The site on this RidA family protein posed the problem of binding a mostly helical surface with few large side chains to grip. Alanines and glycines left its backbone accessible, while valines, an isoleucine, a tryptophan and several charged residues offered more varied chemistry. The binder was a nanobody. None of its variants was made or assayed, and all structures and outcomes were computed.

Target sequence: MDRQHVSTGTEWESAVGYSRAVRVGPHVHVAGTTATDAAGELVGRGDPGEQTRQALENVARALDEAGASIEDVVRTRLYVTDVEDWEAIGEAHAAVFGAVRPATSMVEVARLIDSAMCVEIEATAIVADAATDGARDDDTPDDGTADGSTPDGSTVDCSTIDGSTAAVDAGTE

Starting nanobody: QVQLVETGGGLVQPGGSLRLSCTASGFTDDFYSLTWYRQAPGKQRELVAVISIRFGVTNYTDSVRGRFTISRDNTKNMVYLQMNSLKPEDTAVYYCNVNFGDSWGQGTQVTVSS

Here is the predicted structure of the unmutated complex.
Amino acid sequence: MDRQHVSTGTEWESAVGYSRAVRVGPHVHVAGTTATDAAGELVGRGDPGEQTRQALENVARALDEAGASIEDVVRTRLYVTDVEDWEAIGEAHAAVFGAVRPATSMVEVARLIDSAMCVEIEATAIVADAATDGARDDDTPDDGTADGSTPDGSTVDCSTIDGSTAAVDAGTE
Amino acid sequence: QVQLVETGGGLVQPGGSLRLSCTASGFTDDFYSLTWYRQAPGKQRELVAVISIRFGVTNYTDSVRGRFTISRDNTKNMVYLQMNSLKPEDTAVYYCNVNFGDSWGQGTQVTVSS
Repeated sequence: MDRQHVSTGTEWESAVGYSRAVRVGPHVHVAGTTATDAAGELVGRGDPGEQTRQALENVARALDEAGASIEDVVRTRLYVTDVEDWEAIGEAHAAVFGAVRPATSMVEVARLIDSAMCVEIEATAIVADAATDGARDDDTPDDGTADGSTPDGSTVDCSTIDGSTAAVDAGTE
Repeated sequence: QVQLVETGGGLVQPGGSLRLSCTASGFTDDFYSLTWYRQAPGKQRELVAVISIRFGVTNYTDSVRGRFTISRDNTKNMVYLQMNSLKPEDTAVYYCNVNFGDSWGQGTQVTVSS
């Protein structure tokens, strides 16, 4: 059974029983990912575009640790708290996936685990490696670069700020 | 403000080659994708090639795959479209833009004619 679990090292993963990503053969499943930084703090409060950028950087990192890359992604699902944010979220998604064009869904949900979160993203990748049963993980990260475009996100949406649920934030990444 | 300027077009015979350049300025980082589009007279603008600047991933419309190559030089803030084996059907004004970009440059004319 060739199964790999990717962990971010948080105590929340073992407490709740989930992984950052799971790889089985060529298949990689990245758990729902939000806009937390390395310290577990939310990035881009009130800014769904910036939250999407950070969440996708975190997805890219999880893919890399599982021996995959952005170009292997075949599906993304974007759970958003306000679908009217679609342009800002879509712009950040296209900055990563403009060439890859995965099968994508964006759906509005009543809420995410923290009220300050605007977007949560899960991804599925299939590594197009030959059917060779390799003992090594040798995927080199694709070192793209990114633009922090500055859409004015002040008009909508995830403006309700409540930082009192920080423990929940750390657990979901 | 982001500015994108296209250069390198010209007149070329079928089977010839051209290299188009897109000079990108006003970006604060590399988190964007850049796309070459083209528009022939009387037709809608169509995607030709795309590159994720941060991740280096590329893709092409089927009619140019294997003939055109998109590439980047981040040290010069340039994106290139190398066009080989050109056909009369490639005659168009070529534009570069970012996703969700609502401002278009003048473009660069490519004419493939015997």

Residues were numbered sequentially along each chain, without an antibody numbering scheme. Each round edited the reference, meaning the best nanobody so far, and only edits that improved on it were carried forward.

In round 1, N99Y in CDR3 increased predicted affinity and was kept. The asparagine had rested against target A94. The tyrosine preserved that contact in a shifted pose, reached target G98 and hydrogen-bonded to its backbone. The absence of a side chain on glycine probably let the ring approach closely.

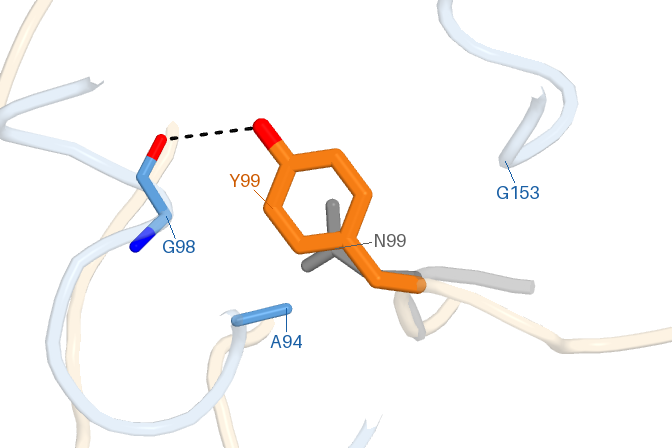
N99Y near target A94 and G98, with the old side chain gray, the new one orange and target residues blue. Only one of the repeated predictions is pictured each time, with dashes for its possible hydrogen bonds; the discussion ignores those that don't recur across predictions.

Round 2 tested F55W in CDR2, which ranked higher and became the reference. The phenylalanine had contacted target A60, I70 and V96; after the binder moved, the tryptophan lay against I70 and V96. Its broader ring may have covered this hydrophobic patch better, although it gained no new partner.

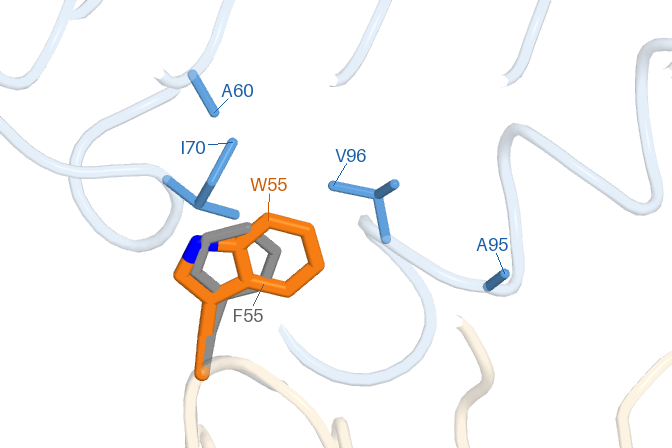
F55W beside target A60, I70 and V96.

With F31W/W55Y in round 3, predicted affinity was essentially unchanged, and neither edit was kept. In CDR1, W31 retained target R53, A95 and V96 and exchanged A92 for E57. Binder Y55 still met target I70 and V96, and binder S52 gained a hydrogen bond to the target A95 backbone. The edits could have been individually neutral or have offset each other.

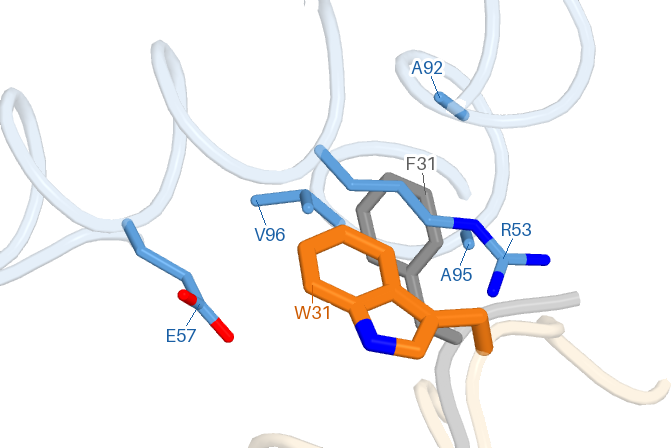
F31W among target R53, E57, A92, A95 and V96.

In round 4, V50L in CDR2 ranked far lower. Leucine touched target G98 and A99 just as valine had, but the binder shifted, separating its F31 from target A92 and its S33 from target A95. The longer side chain may have propped open a closely fitting interface.

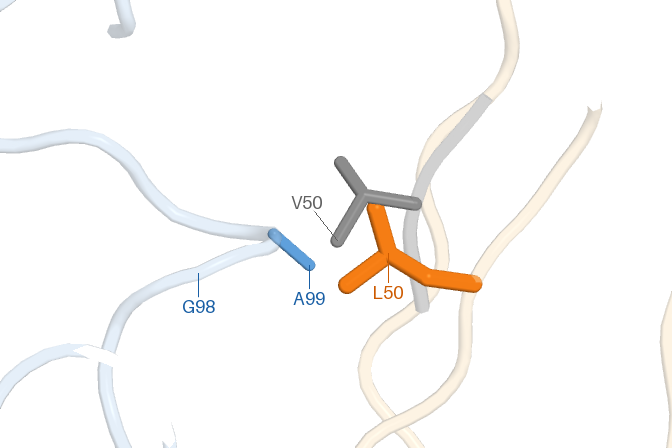
V50L opposite target G98 and A99.

The round 5 variant, S33V in CDR1, was predicted to bind much more weakly. Serine had hydrogen-bonded to the backbone of target A94 and A95, whereas the variant could not be placed reliably. Valine lacks a hydroxyl and adds branched bulk, either of which could have disrupted this close approach.

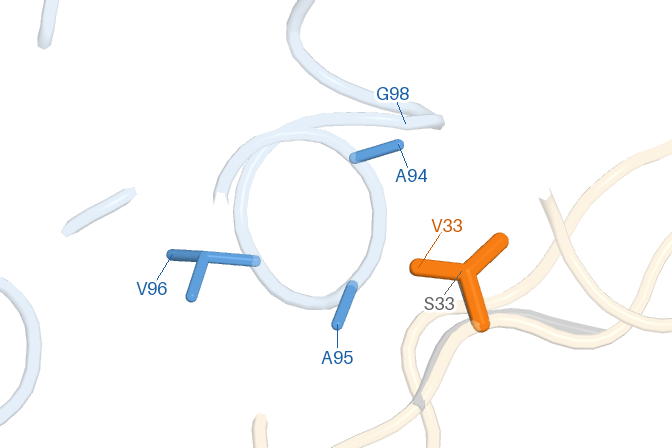
S33V near target A94 and A95.

Round 6 introduced Y32P in CDR1, and predicted affinity decreased sharply. The tyrosine had only grazed target A95, so its contacts did not explain the loss, and the variant had no dependable binding geometry. Proline restricts the backbone and may have distorted the loop carrying binder F31 and S33.

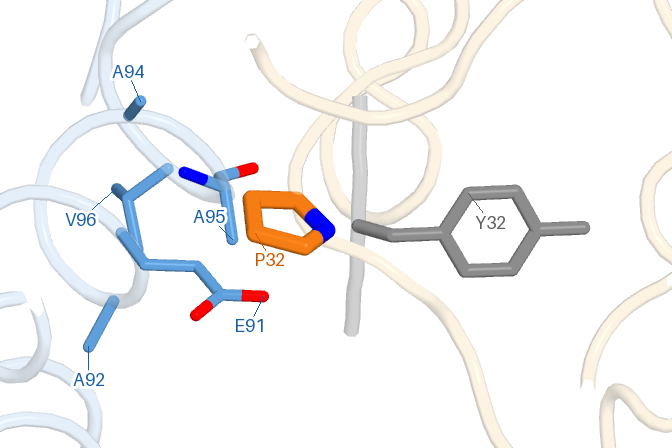
Y32P with target E91, A94 and A95.

F31N, in round 7, was expected to give a much weaker binder. The ring had lain across target R53, A92, A95 and V96, while asparagine merely brushed E57 and A95. The salt bridge from binder D29 to target R53 also disappeared. A small polar amide apparently could not replace the aromatic surface.

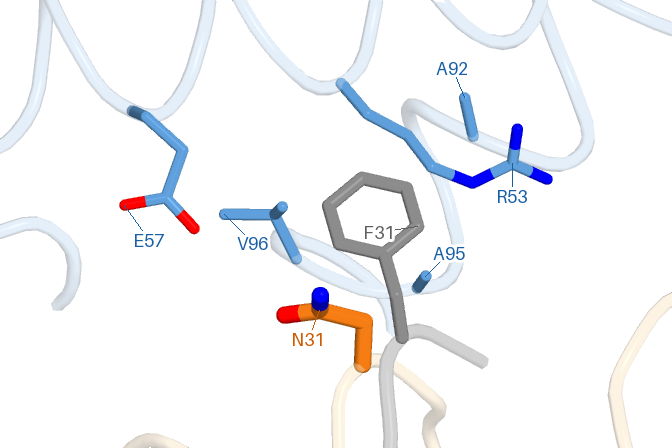
F31N beside target R53, E57, A92, A95 and V96.

In round 8, V50W ranked far below the reference. Valine had fitted against target G98 and A99, but no trustworthy complex emerged with tryptophan. Together with the leucine result, this suggested little spare room at binder position 50.

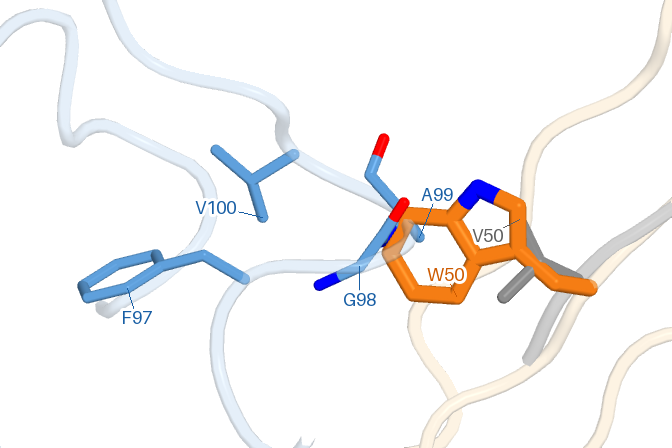
V50W near target G98 and A99.

Round 9 tried N59Y in CDR2, which ranked about level and was not retained. Tyrosine gave up the hydrogen bond from asparagine to the target A99 backbone, but still touched that residue and extended to target R101. The added packing may have compensated for the lost bond.

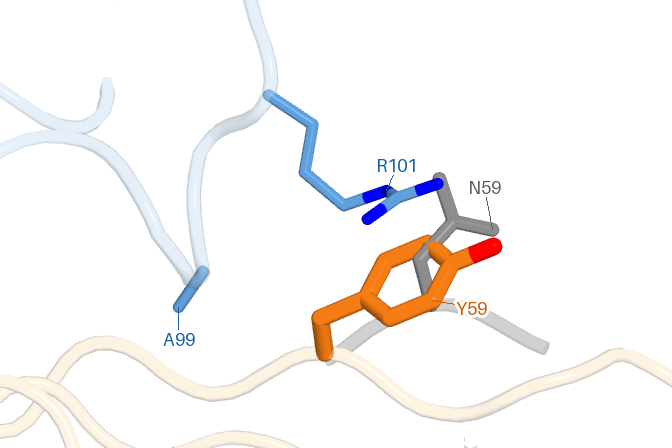
N59Y alongside target A99 and R101.

In round 10, S33E/V57T greatly decreased predicted affinity. Binder S33 had bonded to the target backbone at A94 and A95, and V57 in CDR2 had contacted target E71, A99 and V100. The variant's placement was uncertain. A long, charged replacement for serine was a plausible cause, given round 5, but the more polar threonine could also have contributed.

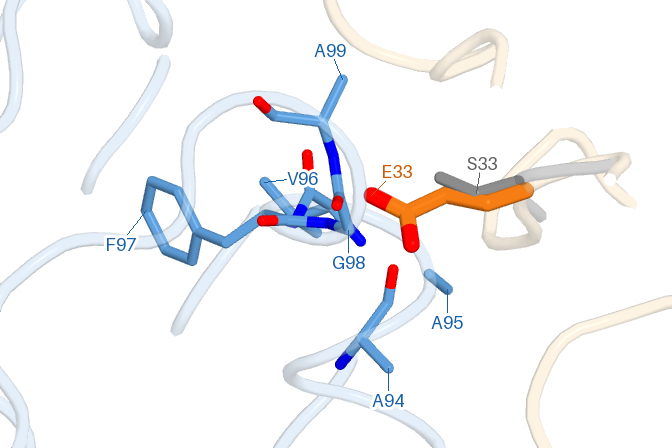
S33E with the target stretch from A94 to A99.

S52R/F100L, in round 11, was predicted to bind far more weakly. S52 in CDR2 had made only marginal contact with target A95 and V96, while F100 in CDR3 had covered target W86, E87, G90 and E91. No reliable arrangement was found for the variant. Crowding by arginine and loss of the flat ring were both possible causes.

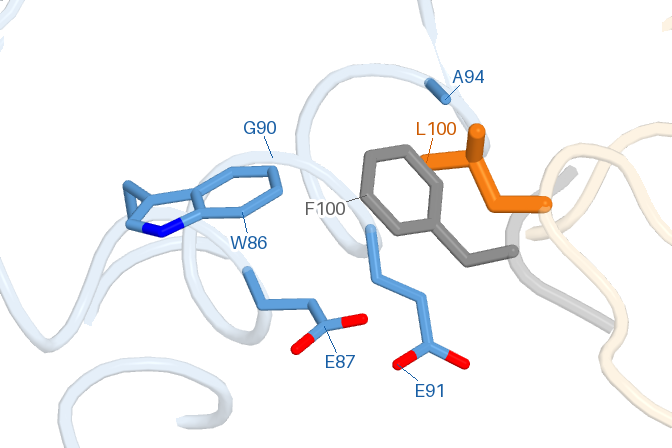
F100L near target W86, E87, G90 and E91.

Round 12 combined R54M/N59H in CDR2; predicted affinity held steady, and the reference stood. Methionine removed a salt bridge to target E57, but also removed a positive charge close to target R53. Histidine touched target A99 and R101, hydrogen-bonding to R101 instead of the A99 backbone. These gains and losses may have balanced.

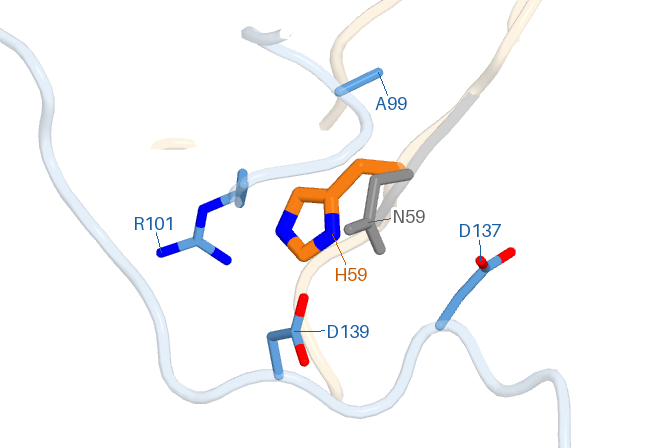
N59H beside target A99 and R101.

In round 13, F31W/N59S was predicted to bind more tightly, and both edits were carried forward. Binder W31 again traded target A92 for E57, while S59 kept the packing and backbone hydrogen bond at target A99 with a shorter side chain. In the adjusted pose, binder R54 no longer sat close to the like charge of target R53. That relief had also occurred in round 3 without a net gain, so the contacts did not fully explain the improvement, and neither edit could be credited alone.

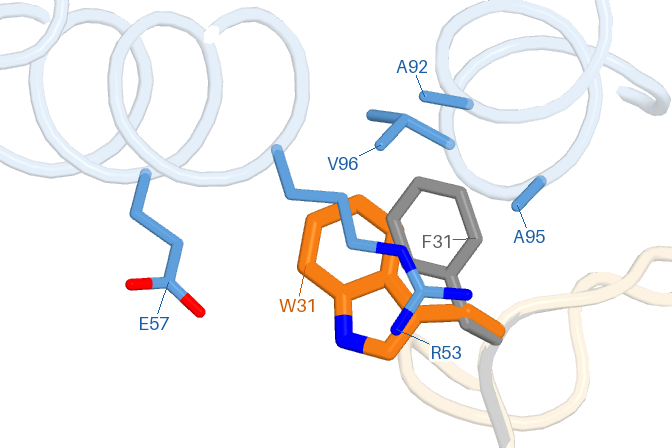
F31W with target R53, E57, A92, A95 and V96.

R54Y ranked lower in round 14. Arginine had formed a salt bridge with target E57, whereas tyrosine only skimmed target P141. Unlike in round 12, the reference had no close repulsion from target R53 to relieve, which may explain why losing the bridge now carried a cost.

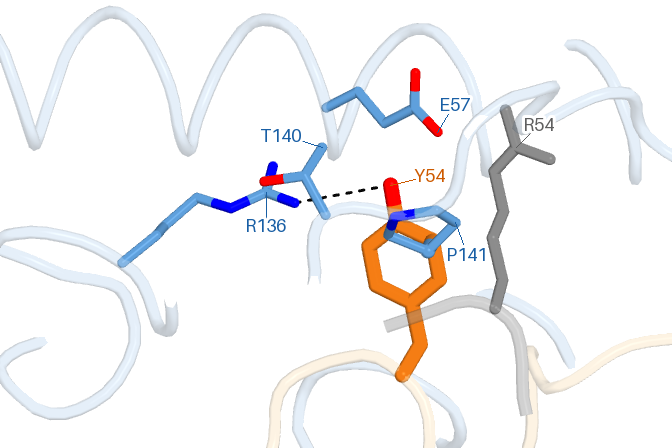
R54Y with target E57 and P141.

Round 15 tested D29S/W31F in CDR1, which was expected to be a far weaker binder. Serine lost the aspartate's salt bridge to target R53 and found no stable partner, while phenylalanine regained target A92 in place of E57. Because phenylalanine had served in earlier references, the lost charge pair was a likely contributor, although the edits were not separated.

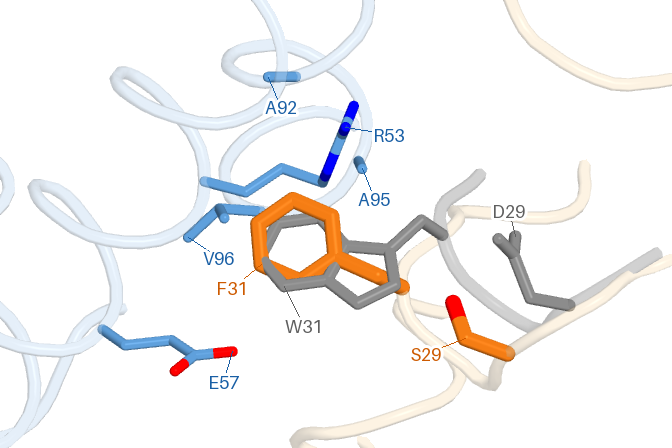
D29S/W31F near target R53, E57, A92, A95 and V96.

The best design overall was the round 13 reference, carrying F31W/F55W/N59S/N99Y. It ranked far higher than the starting nanobody, and its interface was predicted with confidence.

Final nanobody: QVQLVETGGGLVQPGGSLRLSCTASGFTDDWYSLTWYRQAPGKQRELVAVISIRWGVTSYTDSVRGRFTISRDNTKNMVYLQMNSLKPEDTAVYYCNVYFGDSWGQGTQVTVSS

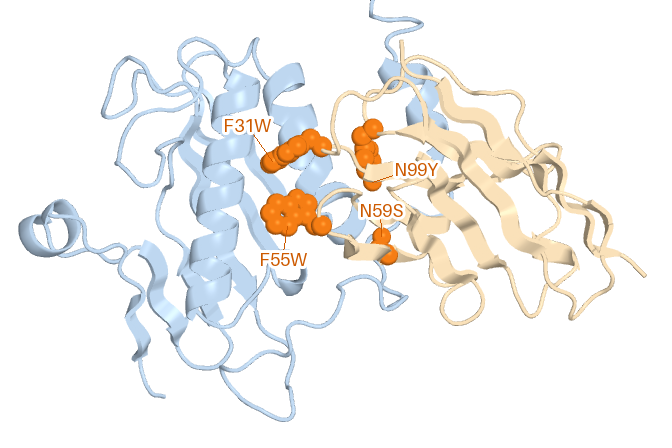
The whole final complex, with the target pale blue, the binder pale orange and the side chains of F31W/F55W/N59S/N99Y as orange spheres.

Overall, the predictions favored a binder that laid aromatic rings over this surface: W31 on target R53, E57, A95 and V96; W55 on target A60, I70 and V96; Y99 on target A94 and G98; and F100 on target W86, E87, G90 and E91. Among the rings they favored compact binder residues, with S33 bonding to the target backbone at A94 and A95, and V50 and V57 fitting around target A99. Binder position 59 was more permissive, with serine present in the best combination. The favored charges were binder D29 opposite target R53 and binder R54 opposite target E57. Within the binder, the predictions argued against enlarging V50, replacing S33, putting proline at 32, placing a small polar residue at 31, or giving up a salt bridge without compensation. They also disfavored S52R/F100L, which was assessed only as a pair.